The target is PTS sugar transporter subunit IIB from Atopobiaceae.

Target sequence: MYKALVVCKAGMGSSMMLKIKADQVIKENGFPIITQHGSLDDIDSFGGDLILTQADFADKIEHPKAYVASVDSILNKDEIKKALEGFLATKDWKPSEQ

Starting nanobody, numbered sequentially along the chain: QVQLQESGGGLVQAGGSLRLSCAASGTTSGIYLSGWYRQAPGKERELVASITKGGITNYADSVKGRFTISRDNAKNTVYLQMNSLKPEDTAVYYCAVRSTSPYDYRIVSSYWGQGTQVTVSS

Co-folded model of the target and the binder:
Amino acid sequence: MYKALVVCKAGMGSSMMLKIKADQVIKENGFPIITQHGSLDDIDSFGGDLILTQADFADKIEHPKAYVASVDSILNKDEIKKALEGFLATKDWKPSEQ
Amino acid sequence: QVQLQESGGGLVQAGGSLRLSCAASGTTSGIYLSGWYRQAPGKERELVASITKGGITNYADSVKGRFTISRDNAKNTVYLQMNSLKPEDTAVYYCAVRSTSPYDYRIVSSYWGQGTQVTVSS
Repeated sequence: MYKALVVCKAGMGSSMMLKIKADQVIKENGFPIITQHGSLDDIDSFGGDLILTQADFADKIEHPKAYVASVDSILNKDEIKKALEGFLATKDWKPSEQ
Repeated sequence: QVQLQESGGGLVQAGGSLRLSCAASGTTSGIYLSGWYRQAPGKERELVASITKGGITNYADSVKGRFTISRDNAKNTVYLQMNSLKPEDTAVYYCAVRSTSPYDYRIVSSYWGQGTQVTVSS
């Protein structure tokens, strides 16, 4: 199960809305992703796998581990789906997971 | 349960091409990621290429530009087109999928094929 932090430049209202739409996409597609929304202050302490954000803001995020995914429209489920699939495409299968 | 059947391996001269197929059967609705790994003698198994349910691909650097992964959703089959083969590509190639439970998407399982030998001669 992968952990995602949802962060928006325009504050907590936008990040909550993106989280709600992302959770709908996750449920509809069976993605093994759990989300939390947060602020910029949460990025440095985030120990998870994925940061989902707005495209205008994505290039300003630096994280030593997490994959950064972005969308142009926080309400567009197709964009969110493609962003989450881009993250999942980078994940290795470990032989011991049989 | 998901069952995977690989085909298309064999012996080929350097510079040649092969196409691997992986047909999935069983409970396939939860598959969100499919792909190919390879393992050469004495080495760890490594990712070669992967493709998501929606068609997003990922490739190992060593195969970019030479290998192409694709998916036929109607046949539940994933293909690996291998062009410009090199002796370094010699390995057992394994098809793999990751799938979520129809009852709880947080439960993830991996399924593997038996492997098919690819041998590239000089």

All structures and binding outcomes here are computed, and none is measured.

## Round 1: S50L

Set against the starting design, the S50L variant is predicted to bind better. In CDR2, serine hydrogen-bonds to the backbone of target A89 and lies against target W93. Leucine gives up the bond but keeps the tryptophan contact, which plausibly suits its nonpolar side chain. Elsewhere, binder T52 gains a hydrogen bond to target E85, and binder Y37 loses contact with target D92. This variant becomes the working design.

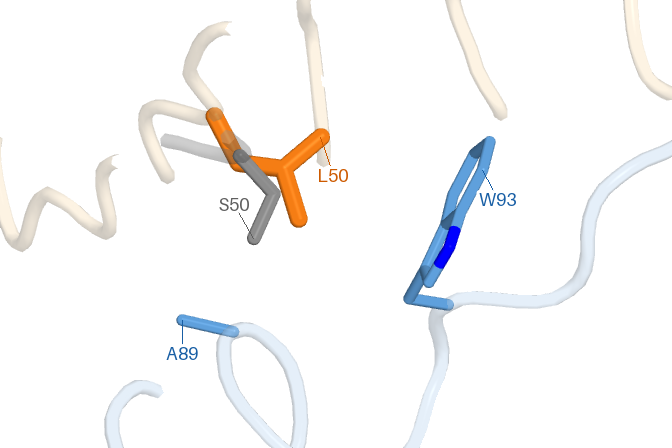
S50L beside target A89 and W93, with the old side chain gray, the new one orange and target residues blue. Only one of the repeated predictions is pictured each time, with dashes for its possible hydrogen bonds; the text counts only contacts that most of the models share.

## Round 2: Y32D

Predicted binding by the Y32D variant trails far behind that of the working design. The CDR1 tyrosine rests on target F31, P32 and L88, while the aspartate variant cannot be placed reliably. A short, charged group is probably a poor match for this nonpolar patch.

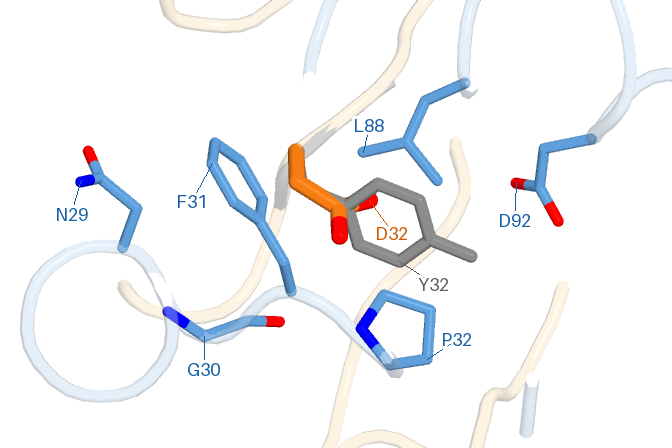
Y32D overlaid on the earlier pose, near target F31, P32 and L88.

## Round 3: N58L

For N58L, modelled binding is weaker than the working design's. The CDR2 asparagine hydrogen-bonds to the backbone of target A89, whereas leucine only grazes target A89 and T90. A new contact between binder Y37 and target P95 apparently does not make up for the lost bond.

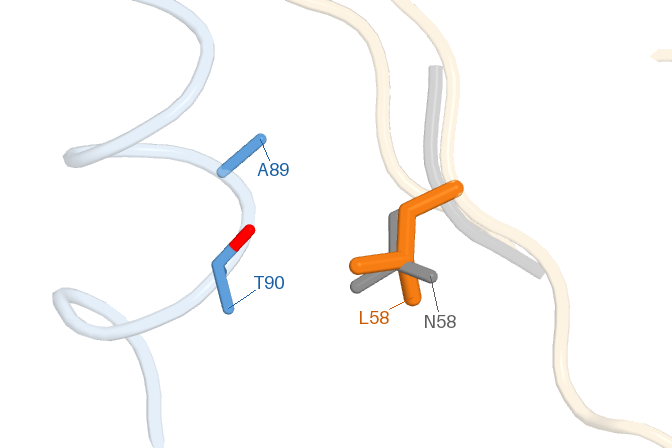
N58L beside target A89 and T90.

## Round 4: L50M

Given L50M, the binder is expected to bind far worse. Leucine sits against target W93, and with methionine the binding geometry becomes uncertain. Both are nonpolar, so leucine's branched, less flexible shape may be what matters.

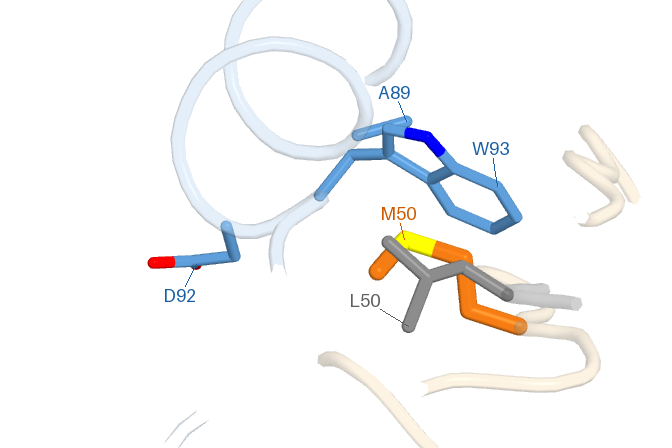
L50M with target A89, D92 and W93.

## Round 5: Y32L

Compared with the working design, Y32L is computed to be far inferior. Tyrosine's contacts with target F31, P32 and L88 give way to an unreliable model of the complex. Hydrophobic character alone seems insufficient at this position.

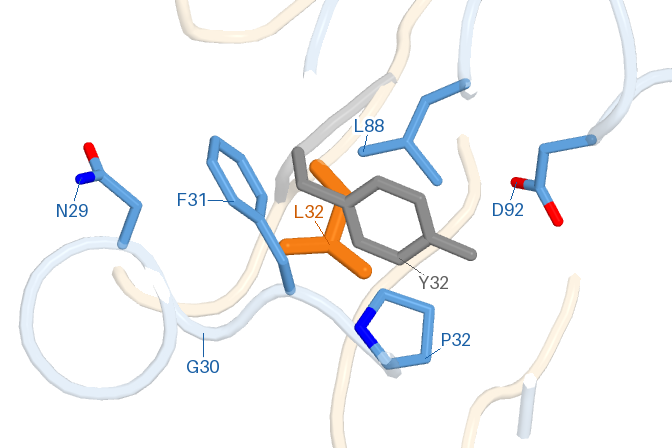
Y32L superimposed on the earlier pose, with target F31, P32 and L88.

## Round 6: I56F

Modelled binding by I56F falls far short of the working design's. The CDR2 isoleucine lies against target E85, and no dependable arrangement emerges for phenylalanine. Its ring may be too bulky to sit beside this target helix.

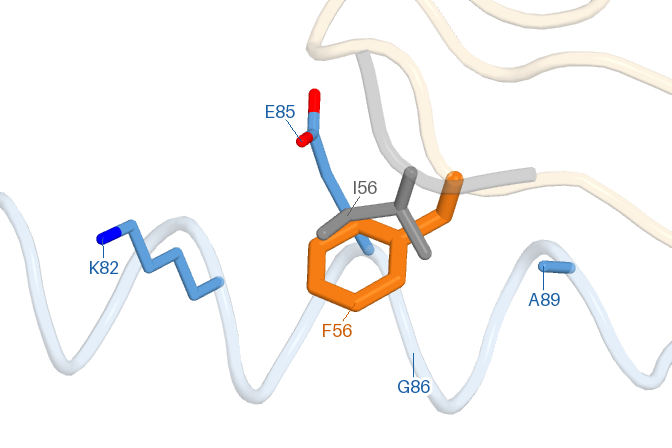
I56F near target K82, E85, G86 and A89.

## Round 7: Y105L

With Y105L, predicted binding is stronger than the working design's. At this CDR3 position, both tyrosine and leucine touch target M1, I26 and G30, so the contacts do not explain the gain. They do suggest that the ring and hydroxyl are dispensable. The working design now carries S50L/Y105L.

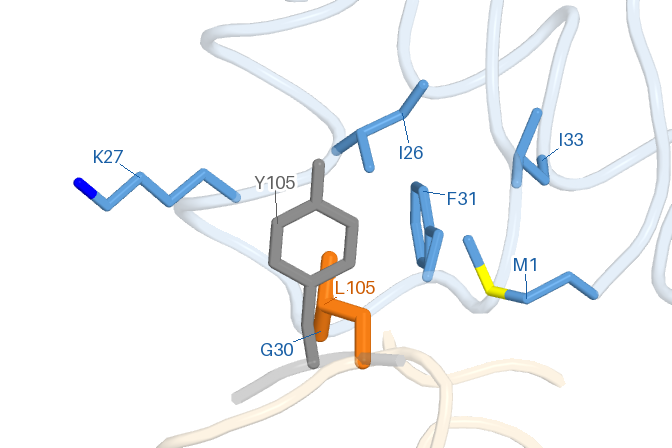
Y105L among target residues including M1, I26 and G30.

## Round 8: I56Y

If the binder takes I56Y, it is predicted to bind much worse. Isoleucine contacts target E85, but the tyrosine variant has no trustworthy placement. Adding a hydroxyl does not rescue the aromatic ring, which again points to bulk as the problem.

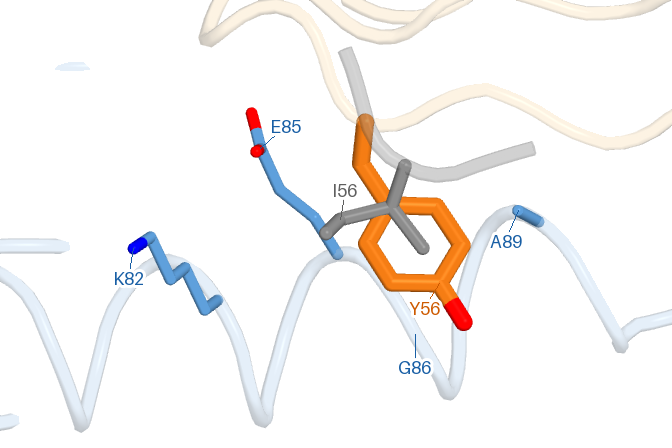
I56Y alongside target K82, E85, G86 and A89.

## Round 9: T100F

Against the working design, T100F shows greatly inferior computed binding. The CDR3 threonine hydrogen-bonds to the backbone of target G30 and nestles against that residue and target P32. Phenylalanine leaves the pose in doubt, perhaps because it both removes the hydroxyl and crowds a close approach to the backbone.

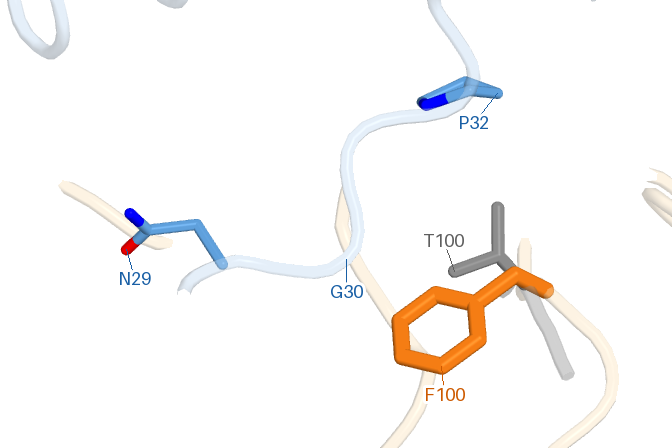
T100F beside target N29, G30 and P32.

## Round 10: Y32I

The Y32I variant lags far behind the working design in predicted binding. Where tyrosine covers target F31, P32 and L88, isoleucine yields no convincing complex. Like leucine, it probably cannot stand in for a broad, flat ring.

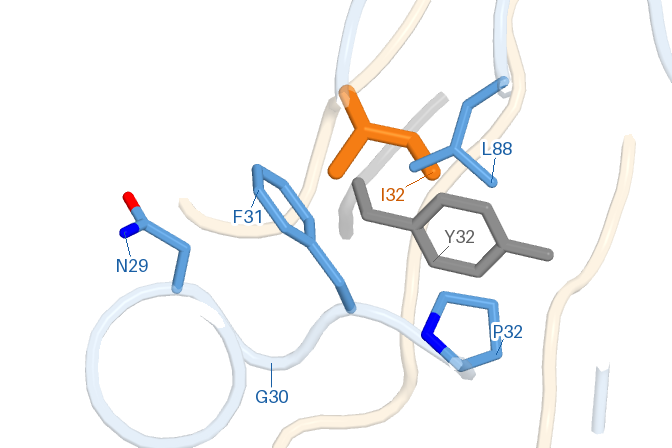
Y32I facing target F31, P32 and L88.

## Round 11: R106L

For R106L, computed binding is far weaker than the working design's. Arginine and leucine both touch target M1 from CDR3, but contacts shift elsewhere. Binder L47, T52 and W112 lose their contacts with target D92, A89 and W93 respectively, while binder Y37 gains one with target P95. The cost may come from this wider rearrangement.

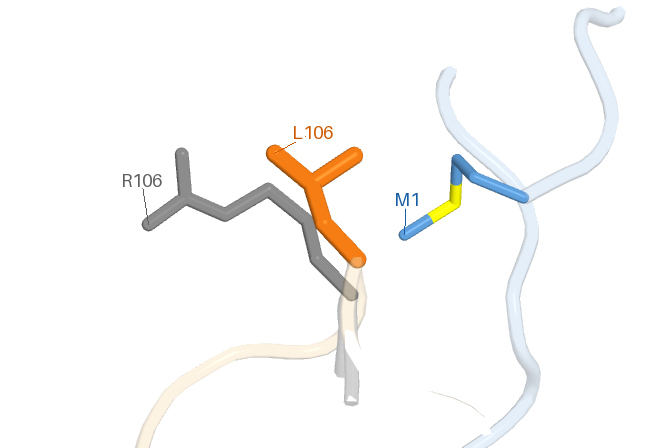
R106L next to target M1.

## Round 12: Y32A

With Y32A, the binder is expected to hold the target far less well. Alanine removes the ring that meets target F31, P32 and L88, and the model settles on no clear binding mode. A methyl group is probably too small to cover the patch.

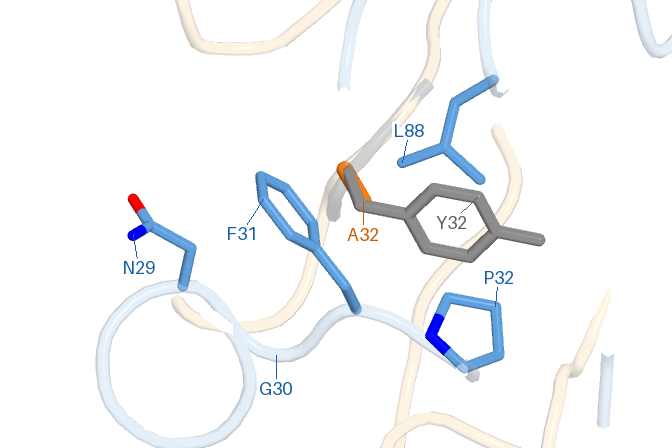
Y32A laid onto the earlier pose, near target F31, P32 and L88.

## Round 13: G54Y

Set beside the working design, G54Y is predicted to be a far poorer binder. The CDR2 glycine hydrogen-bonds through its backbone to target E85, and the tyrosine variant cannot be positioned with confidence. A large side chain may obstruct that approach or disturb a turn that favors glycine.

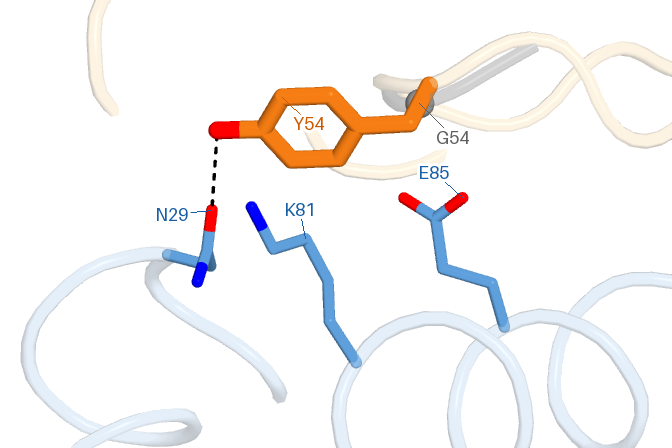
G54Y with target N29, K81 and E85.

## Round 14: T100I

Computed binding by T100I drops far below the working design's. Threonine touches target G30 and P32, while isoleucine gives no reliable pose. It keeps threonine's branching but cannot make the side-chain hydrogen bond to the target G30 backbone, which suggests that the hydroxyl, the small size or both matter.

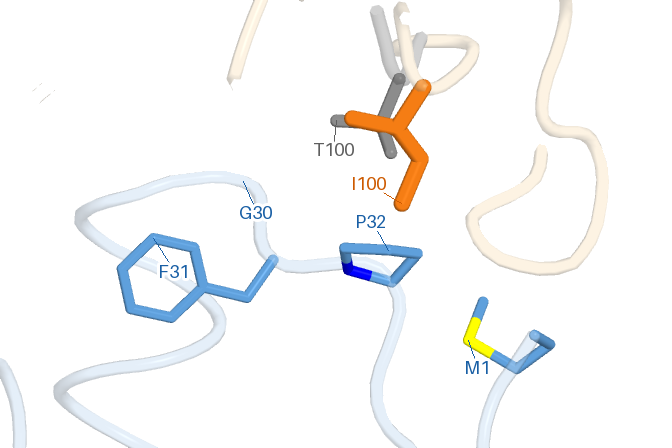
T100I near target M1, G30, F31 and P32.

## Round 15: L50M

Tried again with Y105L present, L50M gives much weaker predicted binding than the working design. Leucine's contact with target W93 once more gives way to an uncertain complex, consistent with a preference for its shape.

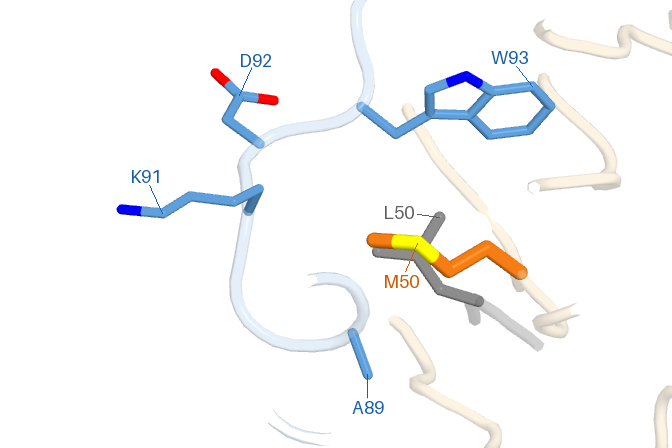
L50M beside target A89, K91, D92 and W93.

## Round 16: L33W

Given L33W, the binder is modelled as binding far worse. The CDR1 leucine leans on target W93, and the tryptophan variant finds no well-defined placement. Several binder side chains already surround target W93, so there may be no room for a second indole.

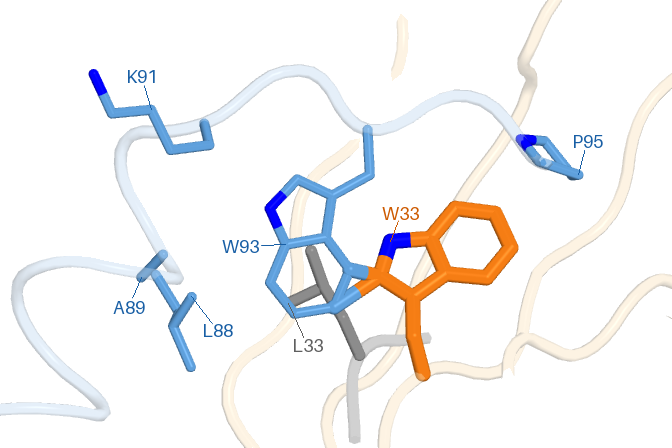
L33W with target L88, A89, W93 and P95.

## Round 17: I56V

Compared with the working design, I56V has superior predicted binding. Valine keeps isoleucine's contact with target E85, and the backbone of binder G54 gains a hydrogen bond to target K82. Trimming one carbon may let CDR2 settle closer to the helix, which fits the poor showing of both aromatic replacements. The working design becomes S50L/I56V/Y105L.

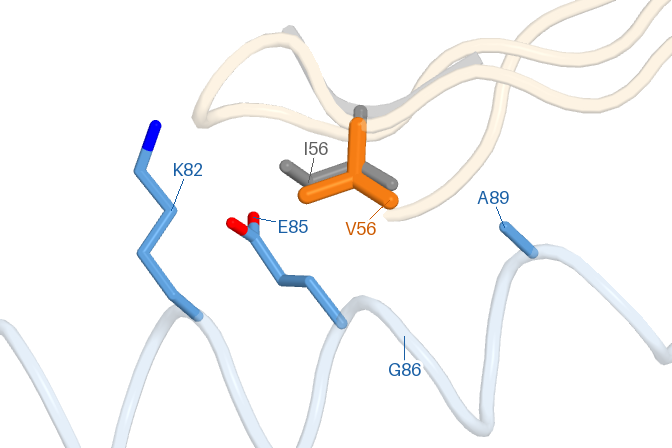
I56V against target K82, E85, G86 and A89.

## Round 18: G30T

Predicted binding by G30T trails that of the working design. Binder G30, in CDR1, only brushes the target's own G30, and threonine makes fuller contact with it. That added contact does not explain the decline, though the loop may benefit from glycine's backbone freedom.

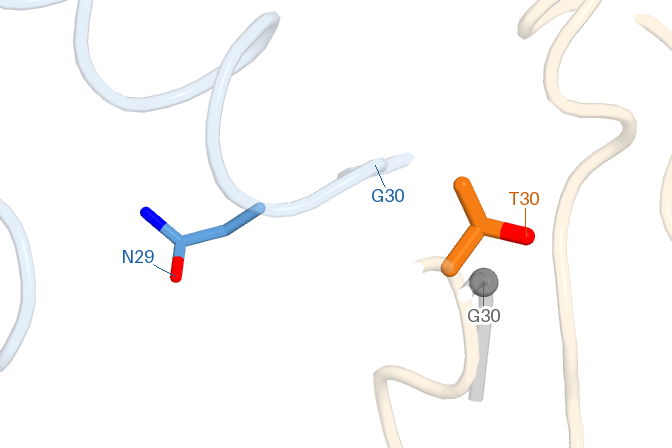
Binder G30T beside target N29 and G30.

## Round 19: L50S

For L50S, modelled binding is far weaker than the working design's. Leucine now lies against target D92 and W93, and restoring serine leaves the complex poorly defined. This agrees with the preference seen in round 1, although the contacts do not explain why serine supports a pose in the starting design and not here.

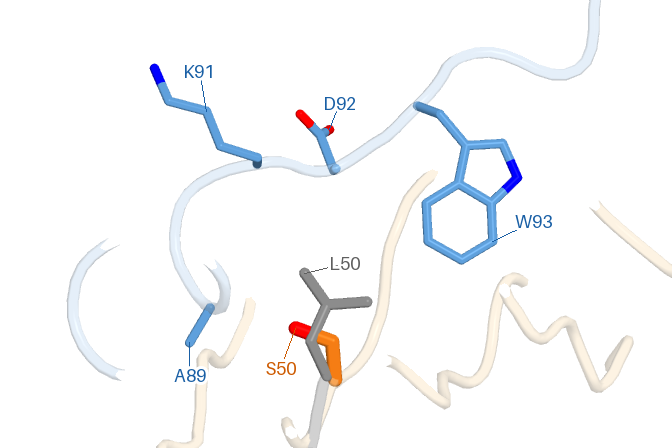
L50S overlaid on the earlier pose, with target A89, K91, D92 and W93.

## The resulting design

The best design overall is S50L/I56V/Y105L. It is predicted to bind far better than the starting nanobody, with moderate confidence in the modelled interface.

Final sequence: QVQLQESGGGLVQAGGSLRLSCAASGTTSGIYLSGWYRQAPGKERELVALITKGGVTNYADSVKGRFTISRDNAKNTVYLQMNSLKPEDTAVYYCAVRSTSPYDLRIVSSYWGQGTQVTVSS

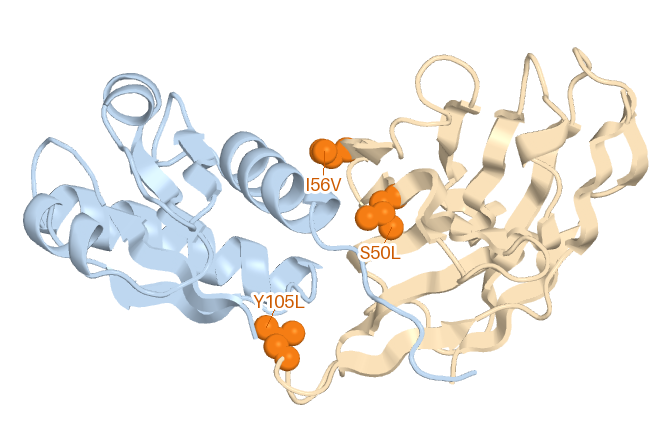
The whole final complex, with the target pale blue, the binder pale orange and the S50L/I56V/Y105L side chains as orange spheres.

## What this target wants

The predictions favor a closely fitted, largely nonpolar cradle for target W93, formed by binder L33, Y37, L50, A96, R98 and W112. Leucine is preferred to serine or methionine at binder position 50, and to tryptophan at 33. On the patch formed by target F31, P32 and L88, they favor keeping binder Y32. Acidic, aliphatic and very small replacements all fare far worse, and other aromatics are untested.

Along the helix bearing target K82, E85 and A89, the models favor a compact CDR2 that can form hydrogen bonds, with glycine at 54, valine at 56 and asparagine at 58. Binder T52 and K53 also bond to target E85, but neither is varied. In CDR3, they favor threonine at 100 against the target G30 backbone, leucine at 105, and arginine over leucine at 106 beside target M1.

The predictions argue against aromatic bulk at binder positions 33, 54, 56 and 100, against threonine at 30, and against trading the backbone-bonding side chains at 58 and 100 for nonpolar ones. Every predicted gain comes from placing a modest aliphatic side chain at a position that already touches the target.